Substitutions at the Interface of a Minibinder Against the Fimbrial Protein LpfD

The target was LpfD, a long polar fimbrial protein from Enterobacteriaceae; the chain used here may be a single domain of it. Long polar fimbriae are surface fibers that help bacteria attach to host tissue. All structures and binding outcomes described here were computed, and none has been tested by experiment.

Target sequence: MQRNATKFTKELQFKCTNISDGVKIFLRIEGMPNANDSNAIDMGNPDIGAVIEGANGKILVPNDASVNQELSVSGLVDDTHRTASTTISAYPISTTGKLPAAGDFEGIATMRIDVE

The binder was a minibinder of 85 residues, built largely from β-strands.

Starting binder sequence: NPNFEQEYVYYEEEDDDYSYFFILLRDKNGNEYLLQLIFRKNRVPQRIRLRGDDGKTYYFDIQLRLLPGGKFRIRMRLIEEDDDD

Predicted starting complex, target first:
Amino acid sequence: MQRNATKFTKELQFKCTNISDGVKIFLRIEGMPNANDSNAIDMGNPDIGAVIEGANGKILVPNDASVNQELSVSGLVDDTHRTASTTISAYPISTTGKLPAAGDFEGIATMRIDVE
Amino acid sequence: NPNFEQEYVYYEEEDDDYSYFFILLRDKNGNEYLLQLIFRKNRVPQRIRLRGDDGKTYYFDIQLRLLPGGKFRIRMRLIEEDDDD
């Protein structure tokens, strides 16, 4: 199950005010880790986790502030704001090598934004 | 790594197609940055296809929903595919 021919991908777009030249913006994830694999978010079943990847394919490890995705930050738009954007991808993993029974799985992740 | 604090993450408004929330960031120097996330809703789950190590194809319906406080609900539904269909 670890091989994923397609991934769920989502664009995150931010309208930013008061961002000067050279300011960097990063995305990281917090959340309850899967009991069997701390690289994944808990989905209410230890046998299935949800992995979140940044735009470069790097796993955004939950609760690890050193693992992040830098956003693409625009030049000034109309002298008022900048845009900052990235994509994230999400997919399930089996932590046992086997899937559980068919059904629904649900987890919660929190975005954290860091400015440097 | 962080030289700042995330002071406020709030969910201000949504419509049928988008959720919006605002993040107020304050660095150690007192500079404030306001970021507005514009999040396109997934009203219909996106189905992804995965190949298992057993050689079988599996499908998951995946949906993210934006929640207050900068959170998403990640929902995944494993769909058992019958080979004779």

The site on the target was formed mainly by two strands. Target residues 12 to 17 paired through backbone hydrogen bonds with binder strand 3, around Leu34 to Ile38. Target residues 103 to 111 paired in the same way with binder strand 6, from Gly70 to Leu78. Between and beside these strands lay nonpolar target side chains, including Phe8, Phe14, Met43, Ile88, Pro92 and Met111. The target's Asp104 and Glu106 added negative charge, which arginines on binder strand 6 met with salt bridges. Each mutant below was compared with the reference, the best design so far, and replaced it only if predicted to bind better.

The first mutant carried Phe72Thr and Leu78Phe, both on binder strand 6. Phe72 had packed against target Ala109 and Met111, and Leu78 against Leu99 and Ala102. Our calculations indicated that the pair disfavored complex formation with the target, so the reference was kept. Thr72 retained its backbone pairing with Ala109 but lost the side-chain packing, while Phe78 reached further, onto Pro100 and Ala101. The smaller, more polar Thr72 probably cost nonpolar contact that Phe78 did not repay.

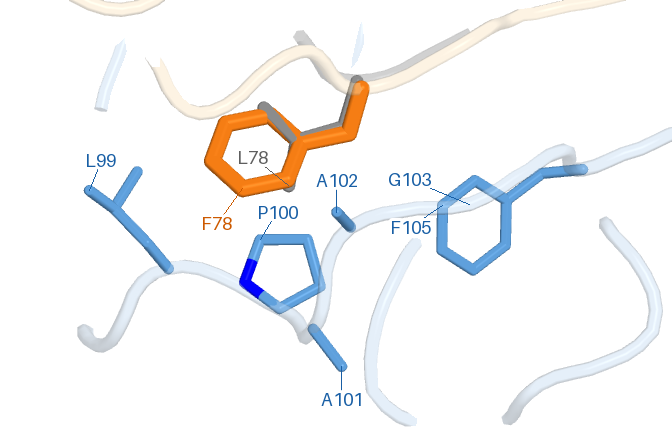
Leu78Phe, with the old side chain in gray, the new one in orange, and target residues including Leu99, Pro100, Ala101 and Ala102 in blue. Dashes in these pictures mark polar contacts in a single prediction; the description keeps to bonds found in a majority of the models.

The next mutant combined Phe72Met with Arg73Leu. Phe72 made the contacts just described; its neighbor Arg73 packed on target Glu106 and formed a salt bridge with it. The predicted effect on binding, judged against the reference, was an improvement, and both substitutions were carried forward. Met72 packed on Ile88 and Met111, and Leu73 still lay against Glu106 without the salt bridge. Met72 probably suited its nonpolar surroundings, but the two effects were not separated.

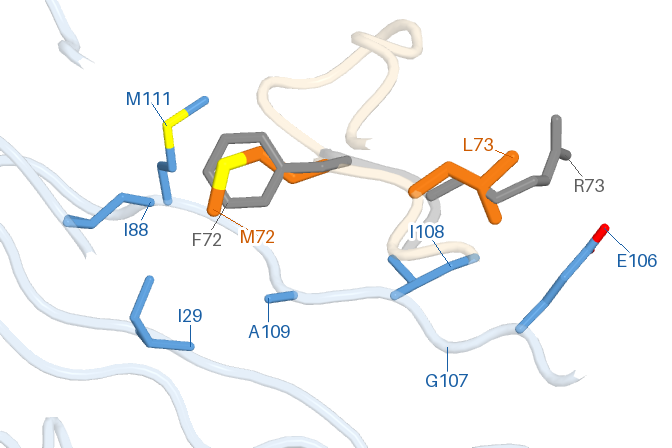
Phe72Met and Arg73Leu, shown with target residues Ile88, Glu106, Ala109 and Met111.

Ile48Val, Met72Thr and Met76Phe were then combined. Ile48, on strand 4, had packed on target Lys7 and Phe8; Met72 on Ile88 and Met111; and Met76 on Met43, Ala50, Tyr91 and Pro92. For this mutant, target binding was predicted to be diminished, and the reference stood. Val48 and Phe76 kept their predecessors' contacts, and Val48 added Thr6. Thr72 kept only its backbone pairing, so lost nonpolar packing there is the likeliest reason.

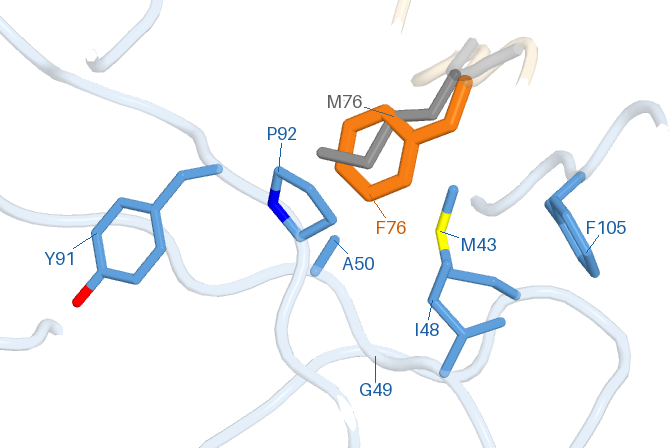
Met76Phe, shown with target residues Met43, Ala50, Tyr91 and Pro92.

Another mutant paired Met72Thr with Met76Phe but left Ile48 in place, the old residues making the same contacts as before. With these substitutions, the binder likely ranked below the reference. Phe76 again held the contacts of Met76, and Thr72 again lost the packing on Ile88 and Met111. The deficit therefore did not require Ile48Val, although the shares of Thr72 and Phe76 remained unresolved.

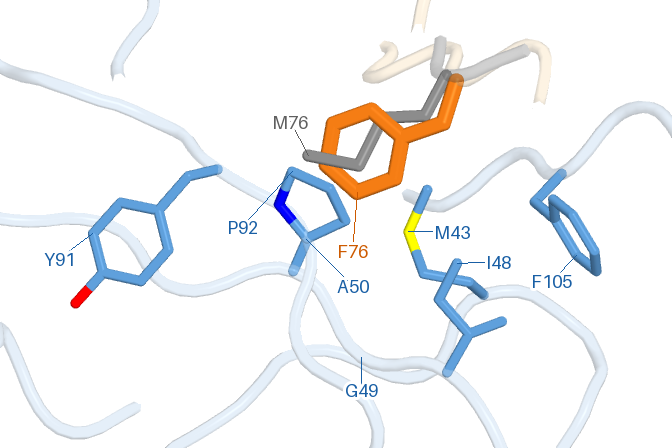
Met76Phe in the mutant that retains Ile48, shown with target residues Met43, Ala50, Tyr91 and Pro92.

Phe39His and Leu50Arg came next. Phe39, on strand 3, had packed on target Lys10 and Leu12, and Leu50, on strand 4, on Asn4 and Pro92. The predicted consequence was preserved binding, with no change of reference. His39 hydrogen-bonded to Lys10 but lost Leu12; Arg50 hydrogen-bonded to the backbone of Thr6 and packed on Thr6, Tyr91 and Pro92. New polar contacts may have offset the lost nonpolar ones.

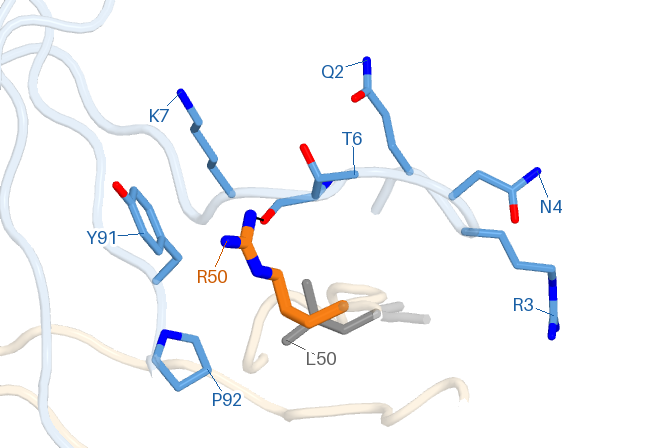
Leu50Arg, shown with target residues Asn4, Thr6, Tyr91 and Pro92.

A further mutant held Leu34Phe, Lys71Gln and Met72Asn. Leu34 had met the target only through backbone pairing with Thr17, Lys71 had packed on Ile108 and Thr110, and Met72 on Ile88 and Met111. Our calculations indicated that this combination strongly disfavored complex formation with the target. Phe34 kept the backbone pairing, Gln71 kept only Ile108, and Asn72 lost its side-chain packing. Polar Asn72 in nonpolar surroundings is a plausible contributor, though it was not tested alone.

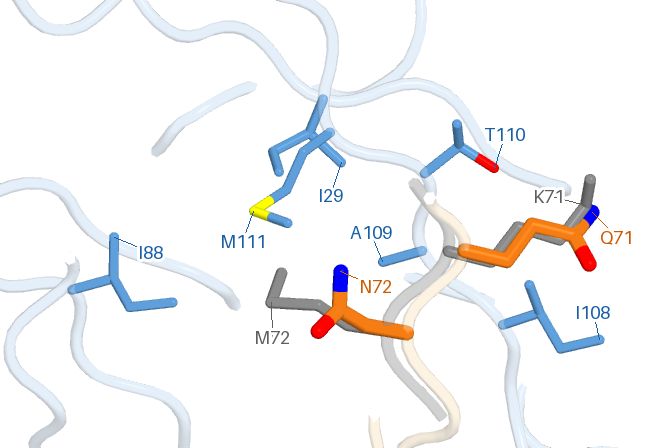
Lys71Gln and Met72Asn, shown with target residues Ile88, Ile108, Thr110 and Met111.

Ile74Val and Leu78Met were tried together on strand 6. Ile74 had packed on target Met43 and Ala50, and Leu78 on Leu99 and Ala102. The predicted effect on binding, judged against the reference, was neutral. Val74 lost its packing but kept its backbone pairing with Gly107, while Met78 packed on Pro100, Ala101 and Ala102. Both replacements were nonpolar and close in size to the originals, which may explain the tolerance.

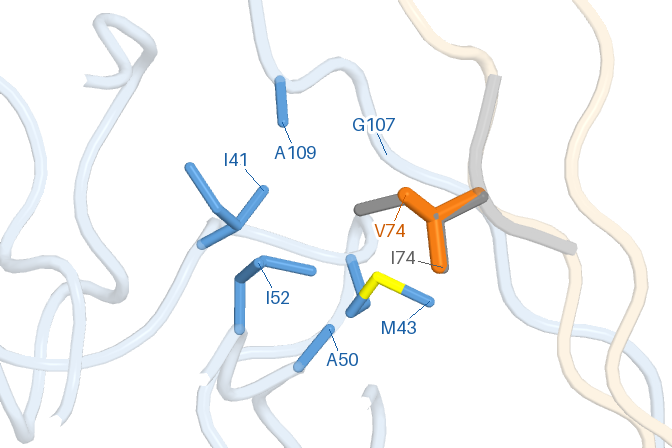
Ile74Val, shown with target residues Met43, Ala50, Ile52 and Gly107.

Gln46Trp was combined with Ile74Tyr. Gln46, on strand 4, had packed on target Phe8, and Ile74 on Met43 and Ala50. In this mutant, target binding was predicted to be greatly diminished, and neither substitution was kept. Trp46 packed on Thr6 and Phe8, whereas Tyr74 left Met43 and Ala50 for Ile52 and Ala90. The bulk of Tyr74 may have disturbed its surroundings, since nearby Met76 lost Tyr91, but Trp46 could also have contributed.

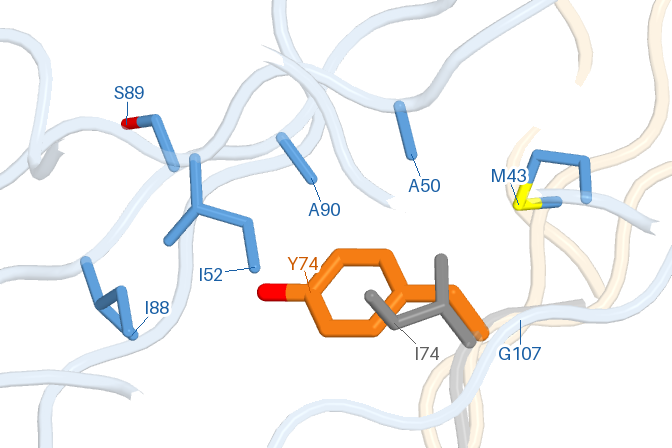
Ile74Tyr, shown with target residues Met43, Ala50, Ile52 and Ala90.

Three substitutions followed: Phe4Tyr, Tyr33Ala and Leu50Lys. Phe4, in a loop, had packed on target Val115; Tyr33, on strand 3, on Asn18, Ile19 and Val115; and Leu50 on Asn4 and Pro92. With them, the binder likely ranked above the reference, and all three were carried forward. Tyr4 packed on Val23 and Val115, Ala33 kept Asn18 and Ile19, and Lys50 kept Pro92. Arg49 also gained backbone pairing with Ala5. The contacts do not show which substitution mattered most.

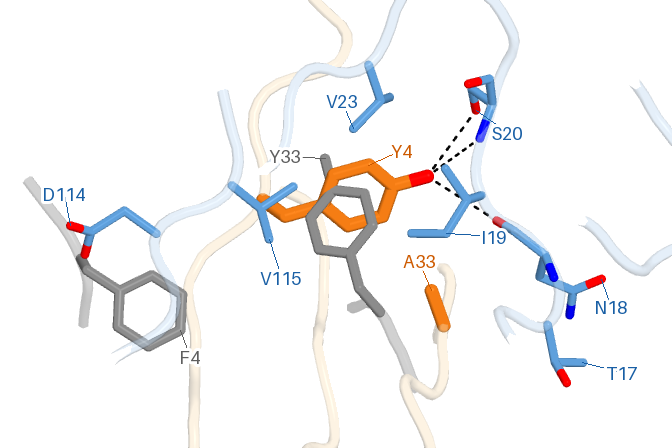
Phe4Tyr and Tyr33Ala, shown with target residues Asn18, Ile19, Val23 and Val115.

Against this new reference, Met72Glu and Met76Gln were introduced. Met72 had packed on target Ile88 and Met111, and Met76 on Met43, Ala50, Tyr91 and Pro92. The predicted consequence was severely weakened binding. The binder settled in a different pose, with Glu72 only near Lys10 and Gln76 without a lasting contact. Placing a charged and a polar side chain where two nonpolar ones had packed probably destabilized the original arrangement.

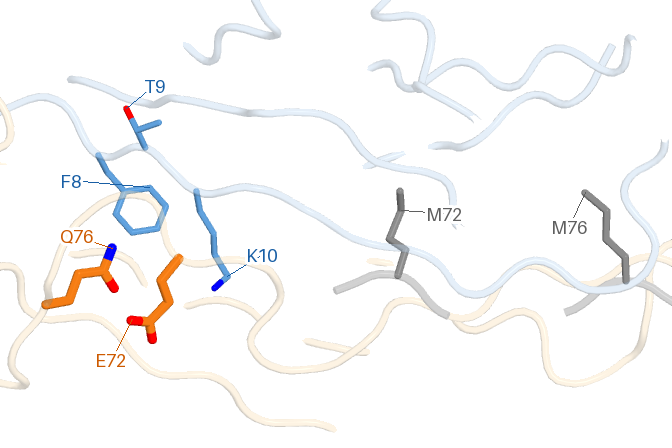
Met72Glu and Met76Gln, with the old binder laid onto the new pose, shown with target residues Phe8, Thr9 and Lys10.

Arg49Glu and Lys71Arg were examined next. Arg49 had hydrogen-bonded to target Asn4 and paired through its backbone with Ala5; Lys71 had packed on Ile108 and Thr110. Our calculations indicated that the pair was neutral toward complex formation with the target. Glu49 made only slight contact with Asn4 and Thr6, but Arg71 reproduced the packing of Lys71, and Lys50 gained a hydrogen bond to the backbone of Pro92. That gain may have helped offset the loss at position 49.

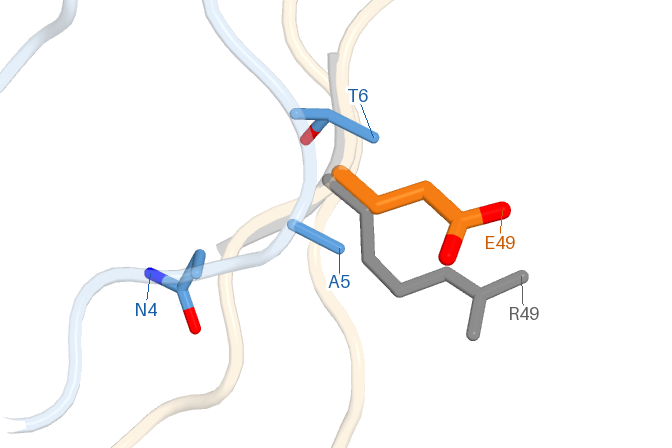
Arg49Glu, shown with target residues Asn4, Ala5 and Thr6.

Ile48Val and Leu73Lys formed another pair. Ile48 now packed on target Ala5, Thr6, Lys7, Tyr91 and Pro92, and Leu73 on Glu106. The predicted effect on binding, judged against the reference, was neutral. Val48 packed on Thr6, Lys7 and Phe8, and Lys73 formed a salt bridge with Glu106. The new pairing of opposite charges may have balanced the reduced reach of the smaller Val48.

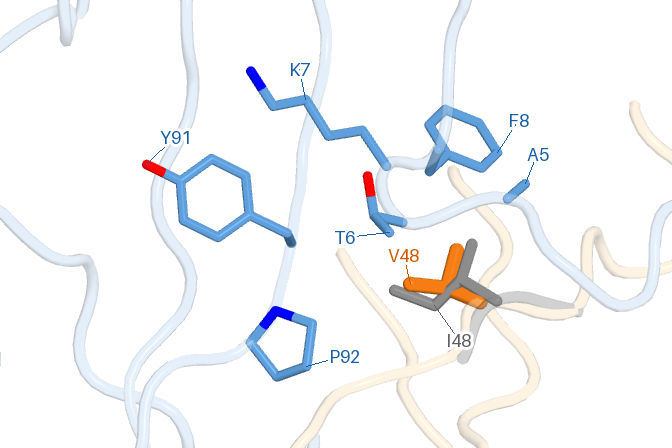
Ile48Val, shown with target residues Ala5, Thr6, Lys7, Tyr91 and Pro92.

Tyr58Leu, Lys71Ser and Arg77Ala were made together. Tyr58, on strand 5, had packed on target Leu99, Lys71 on Ile108 and Thr110, and Arg77 had formed a salt bridge with Asp104. For this mutant, target binding was predicted to be preserved, without gain. Leu58 still packed on Leu99, Ser71 hydrogen-bonded to Thr110, and Ala77 made little contact. Arg75 took up a salt bridge with Asp104, which may have compensated for the lost charge.

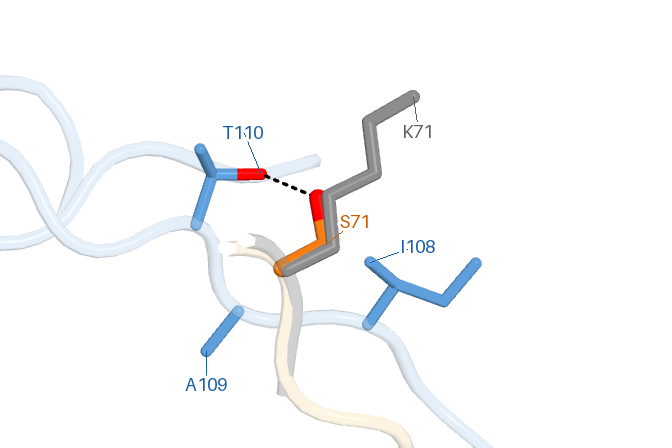
Lys71Ser, shown with target residues Ile108, Ala109 and Thr110.

Glu32Leu and Leu64Arg were then combined. Glu32 had used its backbone to hydrogen-bond to target Asn18, and Leu64, on strand 5, had packed on Phe8 and Lys10. With these substitutions, the binder likely ranked below the reference. Leu32 kept the backbone bond, but Arg64 only skimmed Phe8, Lys10 and Ile88 to Ala90. A positive charge near Lys10, in place of a nonpolar side chain, is a likely cause.

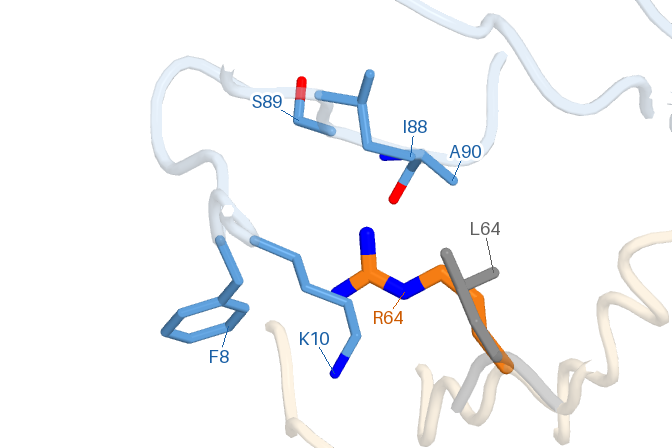
Leu64Arg, shown with target residues Phe8, Lys10, Ile88, Ser89 and Ala90.

Leu34Ser was paired with Lys50Leu. Leu34 had contributed backbone pairing with target Thr17, and Lys50 had packed on Pro92. The predicted consequence was preserved binding. Ser34 kept the backbone pairing, and Leu50 packed on Asn4 and Pro92. The result fits a position 34 whose side chain does not touch the target, and a position 50 that accepts either a charged or a nonpolar residue.

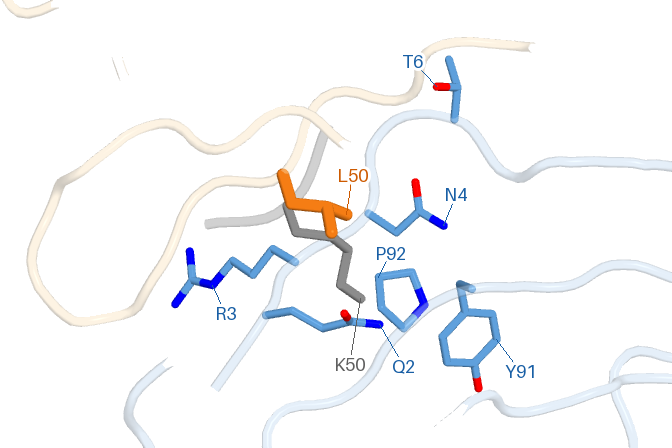
Lys50Leu, shown with target residues Asn4, Thr6, Tyr91 and Pro92.

Phe39Trp and Ile74Leu made up the next mutant. Phe39 had packed on target Lys10 and Leu12, and Ile74 on Met43, Ala50 and Gly107. Our calculations indicated that the two were neutral toward complex formation with the target, and the reference was retained. Trp39 kept both contacts, while Leu74 packed on Met43, Ile52 and Gly107 to Ala109. Aromatic character at 39 and nonpolar character at 74 were both conserved, consistent with the result.

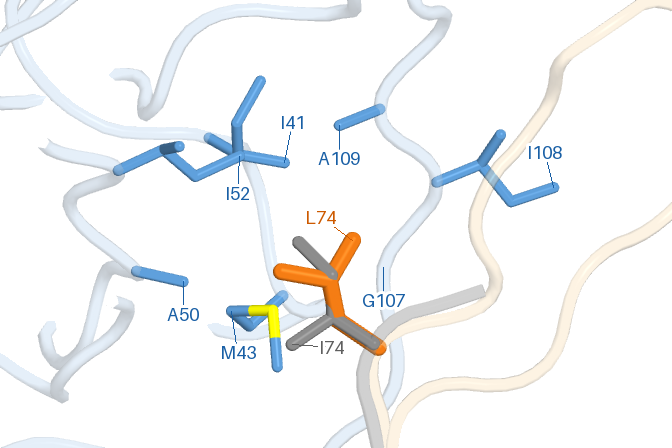
Ile74Leu, shown with target residues Met43, Ala50, Ile52, Gly107 and Ile108.

The best design overall was therefore the mutant that added Phe4Tyr, Tyr33Ala and Leu50Lys to Phe72Met and Arg73Leu. It was predicted to bind better than the starting design.

Final binder sequence: NPNYEQEYVYYEEEDDDYSYFFILLRDKNGNEALLQLIFRKNRVPQRIRKRGDDGKTYYFDIQLRLLPGGKMLIRMRLIEEDDDD

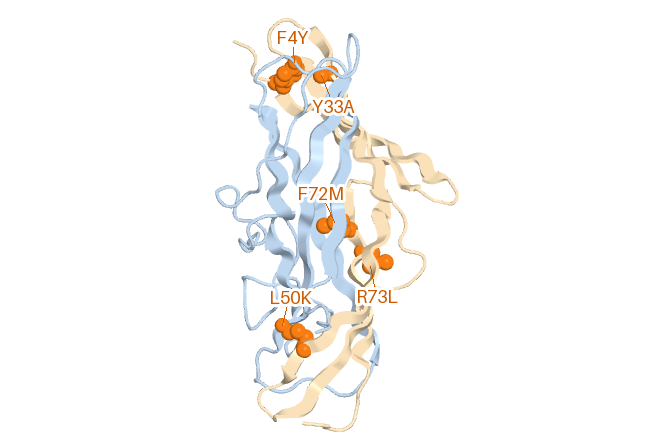
The whole final complex, with the target in pale blue, the binder in pale orange, and the side chains that differ from the start as orange spheres.

Taken together, the predictions favor a binder that pairs its strands 3 and 6 with the two target strands and fills the space around them with nonpolar side chains. Position 72 appears to want a sizeable nonpolar residue facing Ile88 and Met111: Met was in the improved designs, while Thr, Asn and Glu appeared only in weaker mutants, always with other changes. Position 74 accepted Ile, Val or Leu, but Tyr accompanied a large loss. Met is the safest choice at 76, since Phe and Gln occurred only in weaker mutants, each alongside a change at 72. Leu is favored at 64, near Lys10, where Arg came with a loss.

Other positions were more forgiving. Position 39 tolerated Phe, His or Trp, position 50 tolerated Leu, Arg or Lys, and position 71 tolerated Lys, Arg or Ser. Position 73 accepted Leu or Lys beside Glu106. Positive charge facing Asp104 and Glu106 is reasonable chemistry, yet no single salt bridge proved indispensable. The predictions advise most clearly against putting polar or charged side chains into the nonpolar region around 72 and 76. Because substitutions were tested in groups, these preferences are best confirmed one position at a time.